A nanobody against a YhcH/YjgK/YiaL family protein

The target was a YhcH/YjgK/YiaL family protein from Bacillota, with the sequence: MIIGNLLNIKEEIGLYPSGIQAGLKFLLETDLFSLSLGEHEIQGKQIYAKITEYETEPKEQRRPESHEKYIDIQYICSGEEMITSAPIAGIGEIDEDCLRERDILFYKNVAAETQVILTQGMFAVFFPWDVHRANCNASEQPNKIKKILLKISMDVLNS

Its site combined helices, strands and loops, and set hydrophobic side chains among charged ones. The starting nanobody was: EVQLVESGGGLVQPGGSLRLSCAASGRTLEYYTVGWFRQAPGQEREFVALITGGLDLTDYSDSAKGRFTISRDNAKNTVYLQMNSLKPEDTGVYFCAARYVADFDKVYWGQGTQVTVSS

This is the structural model for those sequences.
């Protein structure tokens, strides 16, 4: 898991592989132009964005998940959410296998999760070896979130 | 808060040039994405050009490509729109807008500057 902020983009952009750079540059271009909710292709099916709005939920209602074909970049446009992450190597029990249909594995229980609060302008990068829960309450109250979820194919990470 | 003041508009003949300025006060524009928009009488406001905060990536509308150039001067806290090969269709009020790169909730607008292209 990598945590970043678009405020640091001048200093940090060169640290990322080219596929992740393409996604982060798309985020800069959307600052003045609100995209409609739903999916938007950046580079065909290899790099695309999903723009969503919803309220956060208690952590216990958020299923821990991972992806095999795509890297997630979860960017907070507005609102505040807590995310969790744990390395896949320490997690033994799959709850539901949706890899073929949706590129998702769901897990039953995840111990020793790292918790991070994401606010406007922050993003989290989840690789295939990162088990994560997104859209968790950062406080006792639900929060309205606008999020851009970037999907970066592992095939183009370094191209 | 940032305040934006456009200048450089005026009357020009077809084929002429103008340079618009968007000067900011209150905050530095370095981390603001700045765009130019225009509105002709009775028309919707339309996108012309932008320059991103942080990386200075630029984008243009189809009508602006090849004729207009957006640029940033951080020392003067000003964004410019160089407009060349002007056409009567470019007539309108030109507004600059700025949004902080990490802030989707607030767009700051200038008051606008009139550009008139006629023979």
């Amino acid at each position: 898991m990598i945590i970043g902020n678009l405020l640091n983009i001048k200093e940090e952009i060169g640290l990322y592989p080219s596929g992740i750079q393409a996604g982060l540059k798309f985020l800069l271009e959307t600052d003045l132009f609100s995209l409609s909710l739903g999916e938007h292709e950046i580079q065909g099916k290899q790099i695309y964005a999903k723009i969503t709005e919803y309220e956060t939920e208690p952590k216990e209602q958020r299923r821990p998940e991972s992806h095999e074909k795509y890297i997630d970049i979860q960017y907070i446009c507005s609102g505040e959410e807590m995310i969790t992450s744990a390395p896949i190597a320490g997690i033994g029990e799959i709850d539901e296998d949706c890899l073929r249909e949706r590129d998702i594995l769901f897990y039953k229980n995840v111990a020793a999760e790292t918790q991070v609060i994401l606010t406007q302008g922050m993003f989290a990068v989840f690789f295939p070896w990162d088990v994560h829960r997104a859209n968790c309450n950062a406080s006792e109250q639900p929060n309205k979130i606008k999020k851009i979820l970037l999907k970066i194919s592992m095939d183009v990470l370094n191209s | 808060e940032v305040q934006l003041v456009e200048s450089g508009g005026g009357l020009v003949q077809p084929g002429g040039s103008l340079r618009l300025s968007c000067a900011a006060s209150g905050r530095t524009l370095e981390y603001y994405t700045v765009g130019w928009f225009r509105q002709a009488p009775g028309q919707e406001r339309e996108f012309v050009a932008l320059i991103t905060g942080g990386l200075d990536l630029t984008d243009y509308s189809d009508s602006a490509k090849g004729r207009f150039t957006i640029s940033r001067d951080n020392a003067k806290n000003t964004v410019y729109l160089q407009m060349n090969s002007l056409k009567p269709e470019d007539t309108g009020v030109y507004f600059c807008a700025a949004r902080y790169v990490a802030d989707f909730d607030k767009v700051y607008w200038g008051q606008g500057t009139q550009v008139t292209v006629s023979s």

Numbering runs sequentially along each chain and follows no antibody scheme. Every structure and binding effect described here was predicted by computation, and none was measured.

At the outset, the binder's framework residues F37 and F47 joined L50 of CDR2 around target F33. Also in CDR2, L55 lay against the target's helical residues I9, K10, I13, K25 and L28, while E30 of CDR1 formed a salt bridge with target K10. CDR3 reached from target L7 and Q120 to the strand residues Y75 and C77. Each step below was made on the baseline, meaning the best design up to that point.

Step 1. As a result of Y100V+D103V, predicted affinity decreased. In CDR3, Y100 had rested on target L7 and D103 had hydrogen-bonded to target Q120. Valine has neither the reach of tyrosine nor the polar group of aspartate, so either loss could have mattered, but the variant could not be placed reliably on the target. The starting design remained the baseline.

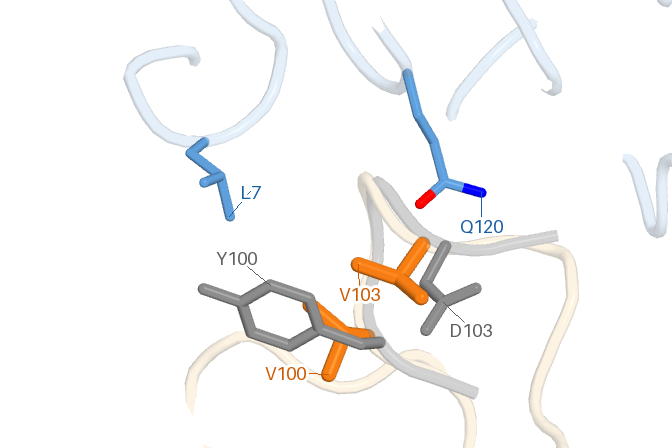
Y100V+D103V beside target L7 and Q120, with old side chains in gray, new ones in orange and target residues in blue. In every panel, a dashed line is a polar contact in that particular model; only those that persist from model to model count as bonds in the text.

Step 2. My guess from the prediction was that Y31L+L55N+D105N greatly weakened binding, and the set was dropped. Binder Y31 had leaned on target K10, L55 had covered the helical patch around target I9, I13 and L28, and D105 had only grazed target S78. No dependable complex emerged. A polar asparagine on that largely hydrophobic patch seemed the likeliest cause, though it was not tested alone.

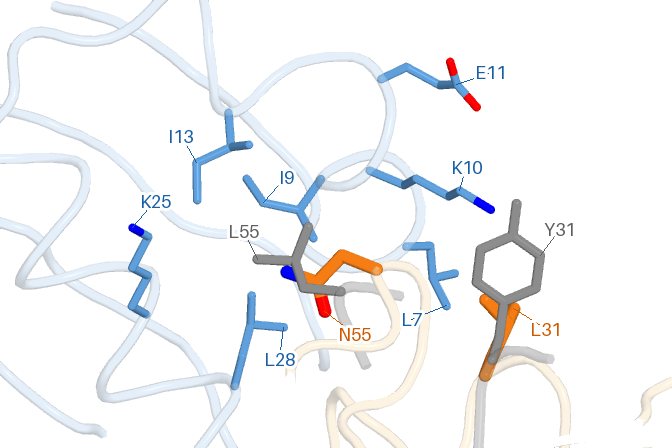
Y31L and L55N with nearby target residues, including I9, K10, I13 and L28.

Step 3. Benchmarked against the baseline, T33F+R99E ranked far lower for predicted binding and was not kept. T33 of CDR1 had touched target L32, and R99 of CDR3 had lain against target D31 and L32. Glutamate may have been repelled by D31, or the phenyl ring may have lacked room, but the variant's position was too uncertain to tell.

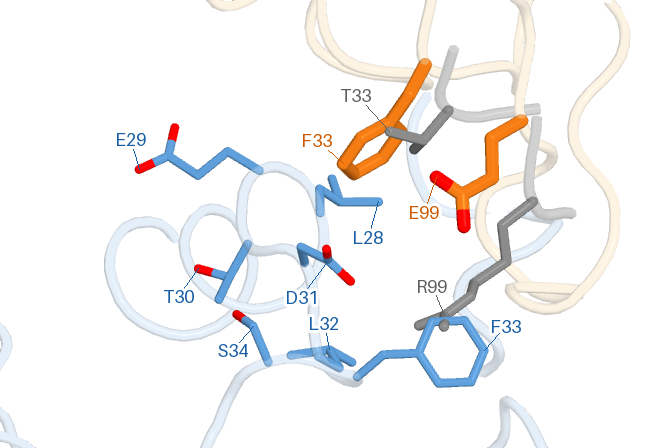
T33F+R99E along the target stretch from E29 to S34.

Step 4. R99M+A102N left the nanobody a much weaker binder in the prediction, so the baseline stood. The mutations removed the positive charge beside target D31 and put a larger, polar amide where binder A102 had met target L7. The new contacts could not be read with confidence. Both replacements of R99 had now fared badly, which suggested that its charge was useful, although each came with another mutation.

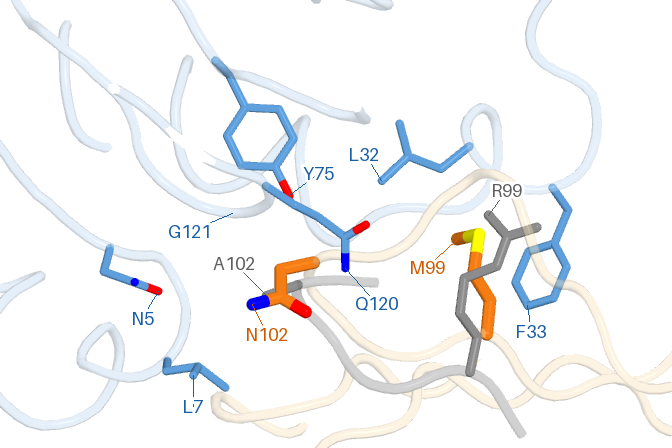
R99M+A102N among target residues including L7, L32, F33 and Q120.

Step 5. The single mutation L50F outperformed the baseline in predicted binding and was carried forward. The CDR2 leucine had touched target F33, whereas the phenylalanine lay against target E29 and T30. Target F33 meanwhile picked up contacts from binder R99 and V107. I inferred that the larger ring covered more surface and let CDR3 settle closer to this loop.

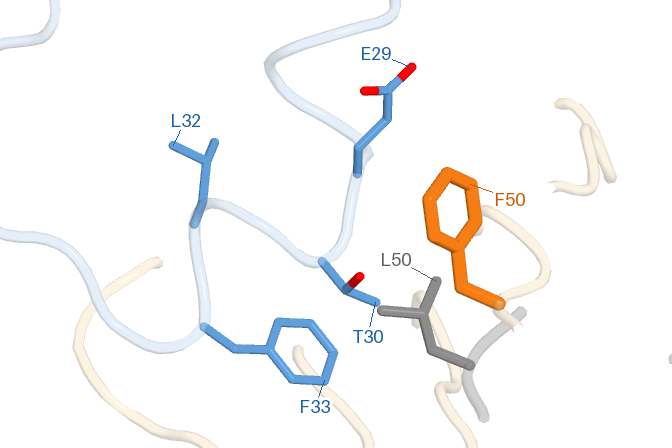
L50F with target E29, T30, L32 and F33.

Step 6. With T52S+G54S+L55I, computed affinity fell sharply, and the L50F design stayed the baseline. In CDR2, T52 had sat on target L28 and E29, G54 had skimmed target I9 and K10, and L55 had fitted against target I9, I13 and L28. The variant found no convincing placement. These mutations looked conservative, but losing a methyl group, restricting a glycine backbone and moving a branch point could each have spoiled a close fit.

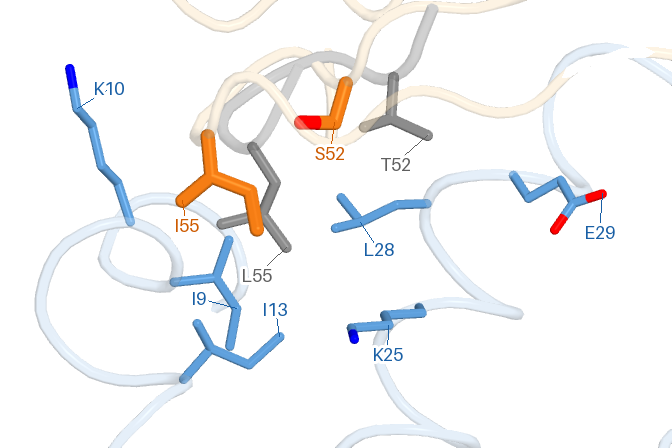
T52S and L55I facing target I9, K10, I13, K25, L28 and E29.

Step 7. My reading of the model was that G54L+F104H strengthened binding, and the pair entered the baseline. Binder L54 reached target L7 and I9, adding hydrophobic contact where glycine had offered almost none. In CDR3, F104 had lain among target L27, L32, L35, Y75, C77 and I148. Histidine kept a ring against Y75 and C77 and hydrogen-bonded to target T30 and Y75, while binder A102 lost its backbone hydrogen bond to that tyrosine. Either mutation could have supplied the gain.

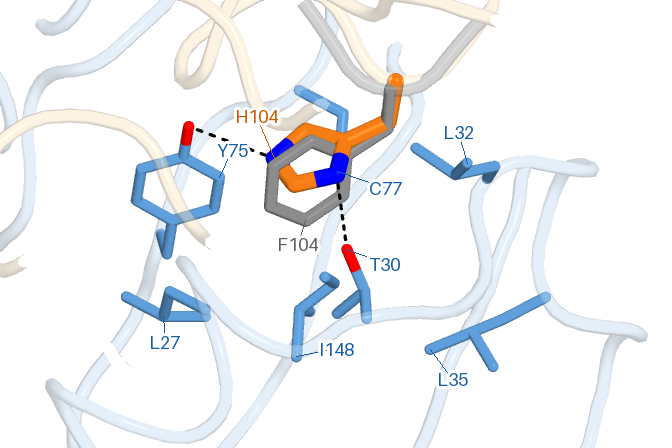
F104H among target residues including T30, L32, Y75 and C77.

Step 8. Compared with the baseline, Y100F ranked about equally for predicted binding and was not adopted. Either ring rested on target L7, so the hydroxyl of this CDR3 tyrosine appeared to contribute little.

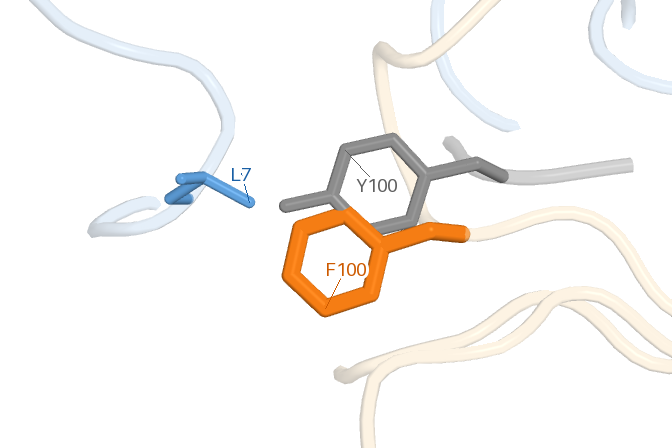
Y100F next to target L7.

Step 9. T52R+Y100M made the nanobody a far weaker predicted binder, and neither mutation was retained. Binder R52 kept the threonine's contacts with target L28 and E29 and added a salt bridge to E29, while M100 still touched target L7. Elsewhere, binder V101 gained contact with target L6, and binder D105 lost the salt bridge to target K146 that it had in the baseline. These exchanges did not readily explain so large a drop.

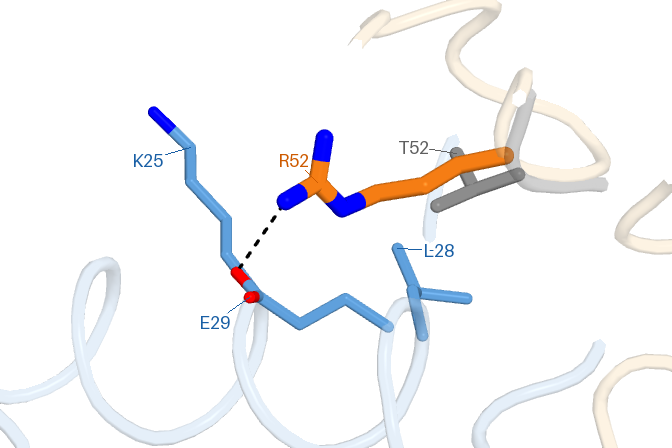
T52R with target K25, L28 and E29.

Step 10. T52R on its own underperformed the baseline by a wide margin in computed binding and was set aside. Where the threonine had fitted against target L28 and E29, there was now no trustworthy arrangement to inspect. Arginine was thus enough to do the damage, perhaps because this CDR2 position had little room for a long side chain, even with an opposite charge nearby.

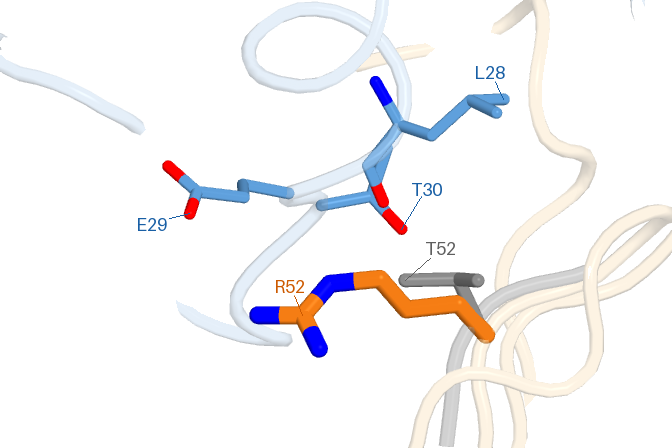
T52R beside target L28, E29 and T30.

Step 11. After T33S, predicted affinity roughly held, and the baseline kept its threonine. That CDR1 residue had hydrogen-bonded to the backbone of target L28 and touched target L32, whereas serine only brushed L28. Those contacts apparently counted for little in this design.

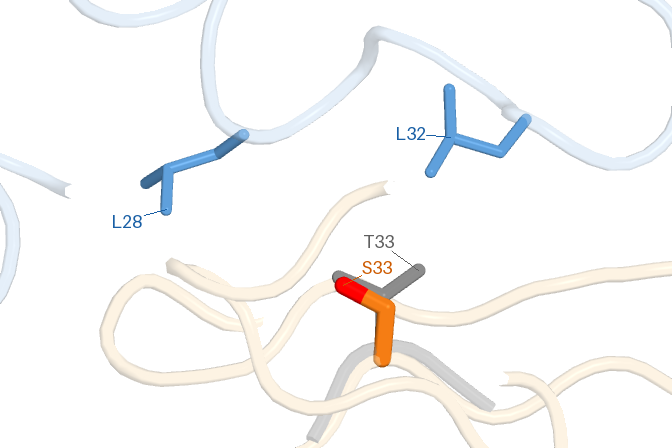
T33S with target L28 and L32.

Step 12. Going by the prediction, I judged that G53A+D105G+V107I strengthened binding, and all three were carried forward. Binder A53, like the glycine, scarcely reached target L28. In CDR3, G105 gave up the salt bridge to target K146, while I107 settled onto target L32, which valine had only grazed. Binder T33 traded its hydrogen bond with the target L28 backbone for one with target D31. Binder F50 gained target F33 as binder F37 lost it, and binder V101 left target L28. Better hydrophobic cover of the L32 and F33 loop was a plausible reason, but no mutation could be credited alone.

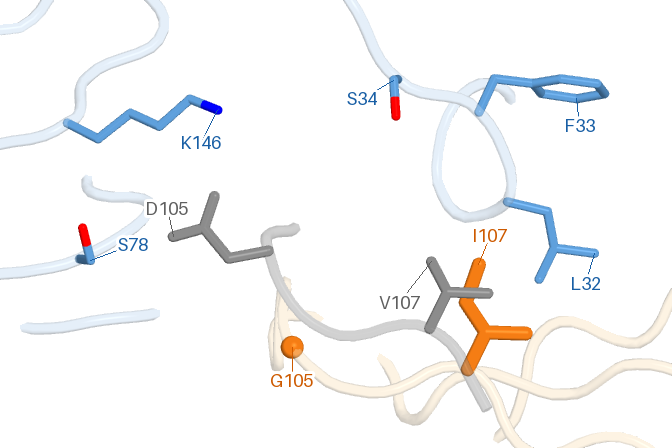
D105G and V107I with target L32, F33, S34, S78 and K146.

Step 13. Set against the baseline, F50L+L54G+I107V ranked far lower for modelled binding and was discarded. Each mutation restored a starting residue. Binder L50 touched target F33 but not E29, G54 lost target L7 and I9, and V107 hardly reached target L32. Binder L57 also came away from target E29. This supported the larger hydrophobic side chains as a group, without showing which mattered most.

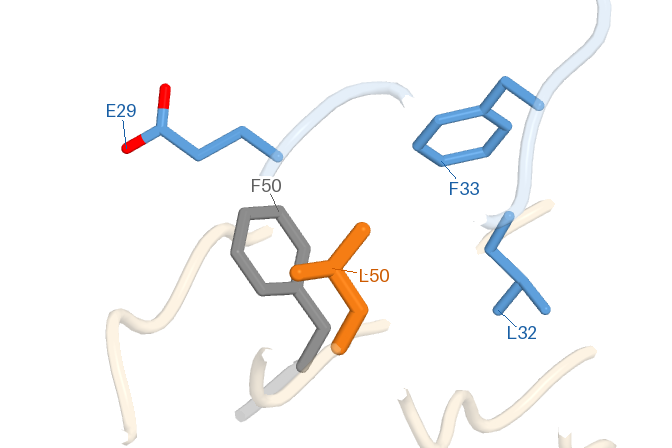
F50L with target E29, L32 and F33.

Step 14. F50Y+T52M left a nanobody expected to bind much more weakly, so the baseline was unchanged. Binder Y50 kept the ring contacts with target E29 and F33 and hydrogen-bonded to E29, while M52 lay on target K25 and L28 instead of L28 and E29. Binder T33 and R99 gained hydrogen bonds to the target backbone, but T33 lost target D31 and binder L57 lost target E29. The added bulk may have displaced neighbouring residues at a cost that the new hydrogen bonds did not repay.

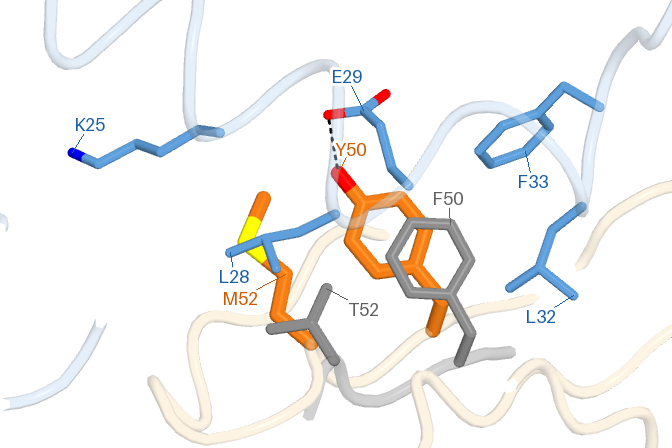
F50Y+T52M facing target K25, L28, E29, L32 and F33.

Step 15. The lone mutation L57N fell far short of the baseline in predicted binding and was not kept. This CDR2 leucine had lain against target K25 and E29, whereas asparagine made only glancing contact with K25. Binder T33 and R99 both lost their hydrogen bonds to target D31, with T33 returning to the target L28 backbone. Lysine and glutamate have hydrocarbon stems beneath their charged tips, and leucine probably covered these better than a polar amide could.

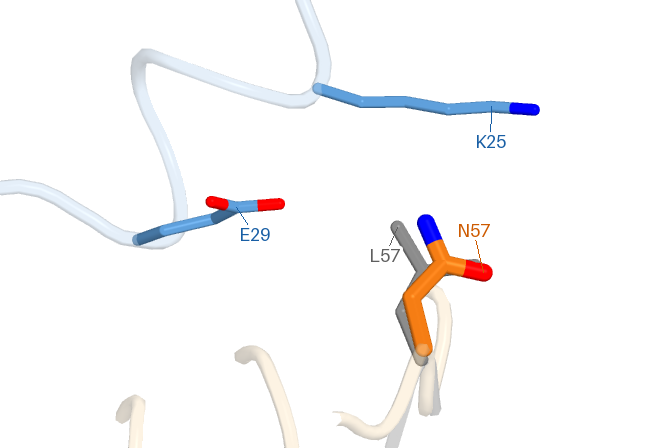
L57N beside target K25 and E29.

Step 16. As a result of T52I+A97I+D103G, modelled affinity dropped steeply, and the baseline stayed. Binder T52 had sat on target L28 and E29, while in CDR3, A97 and D103 had been in only marginal contact with target L32 and Q120, respectively. The variant could not be positioned with any certainty. Another replacement of T52 was suspect, but crowding by I97 or a looser loop at G103 was also possible.

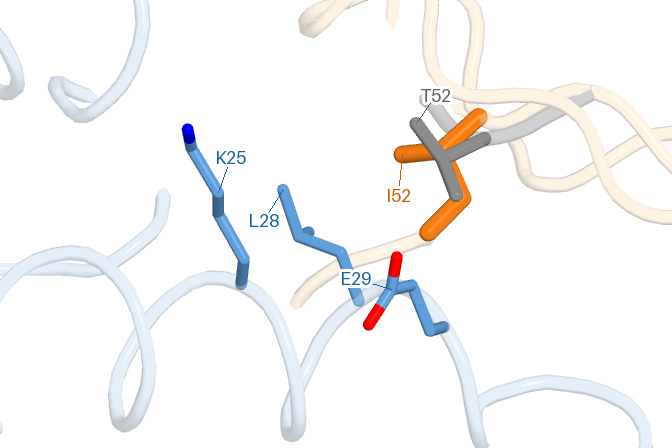
T52I, with the variant laid onto the earlier design's pose, near target K25, L28 and E29.

Step 17. My guess from the computed result was that A53L weakened binding greatly, and it was not adopted. The CDR2 alanine had just brushed target L28, and leucine found no stable partner. Binder E30 lost its salt bridge to target K10 and binder T33 lost target D31, although binder F37, R99 and V101 gained contacts with target F33, L32 and L28, respectively. The harm therefore seemed indirect, perhaps from the larger side chain disturbing neighbouring CDR1.

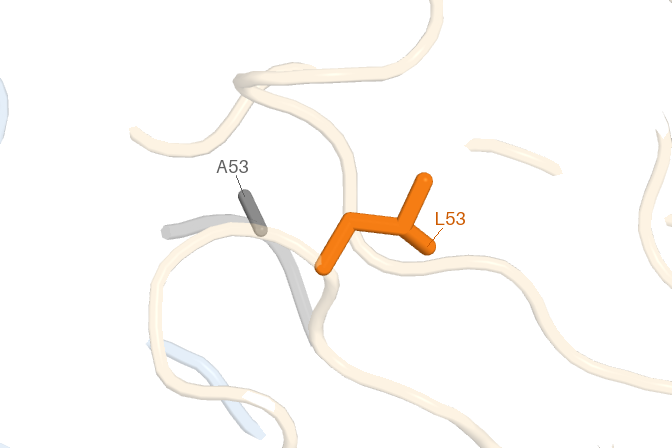
A53L, with no target residue close enough to be drawn.

The best design came from step 12. It carried L50F+G53A+G54L+F104H+D105G+V107I, ranked far above the start for predicted binding and had a confidently modelled interface. Its sequence was: EVQLVESGGGLVQPGGSLRLSCAASGRTLEYYTVGWFRQAPGQEREFVAFITALLDLTDYSDSAKGRFTISRDNAKNTVYLQMNSLKPEDTGVYFCAARYVADHGKIYWGQGTQVTVSS

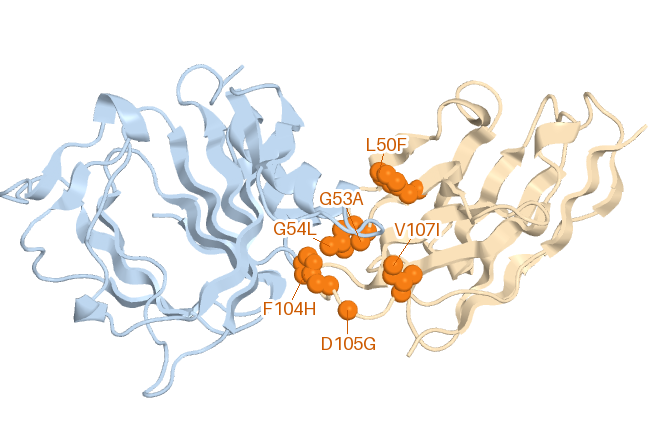
The whole final complex, with the target in pale blue, the binder in pale orange and side chains that differ from the start as orange spheres.

For this target, the predictions favored a hydrophobic CDR2 face, with F50 against target E29 and F33, L54 on target L7 and I9, L55 on the helical patch around target I9, I13 and L28, and L57 along target K25 and E29. Single mutations supported F50 and L57, while the evidence for L54 and L55 came from combinations. Binder F37, F47 and I107 covered the target's L32 and F33 loop, and either tyrosine or phenylalanine at binder position 100 served against target L7.

The favored design also had polar contacts from binder E30 to target K10, from T33 and R99 to target D31, and from H104 to target Y75. Compact residues suited binder positions 52 and 53, namely threonine at the first and alanine at the second. The predictions argued against arginine at 52, leucine at 53 and asparagine at 57, and more tentatively against any other replacement of T52, L55 or R99. Variants that gained a salt bridge or hydrogen bond to target E29 still ranked far lower, so the models appeared to favor close, largely nonpolar contact even over the charged parts of that helix.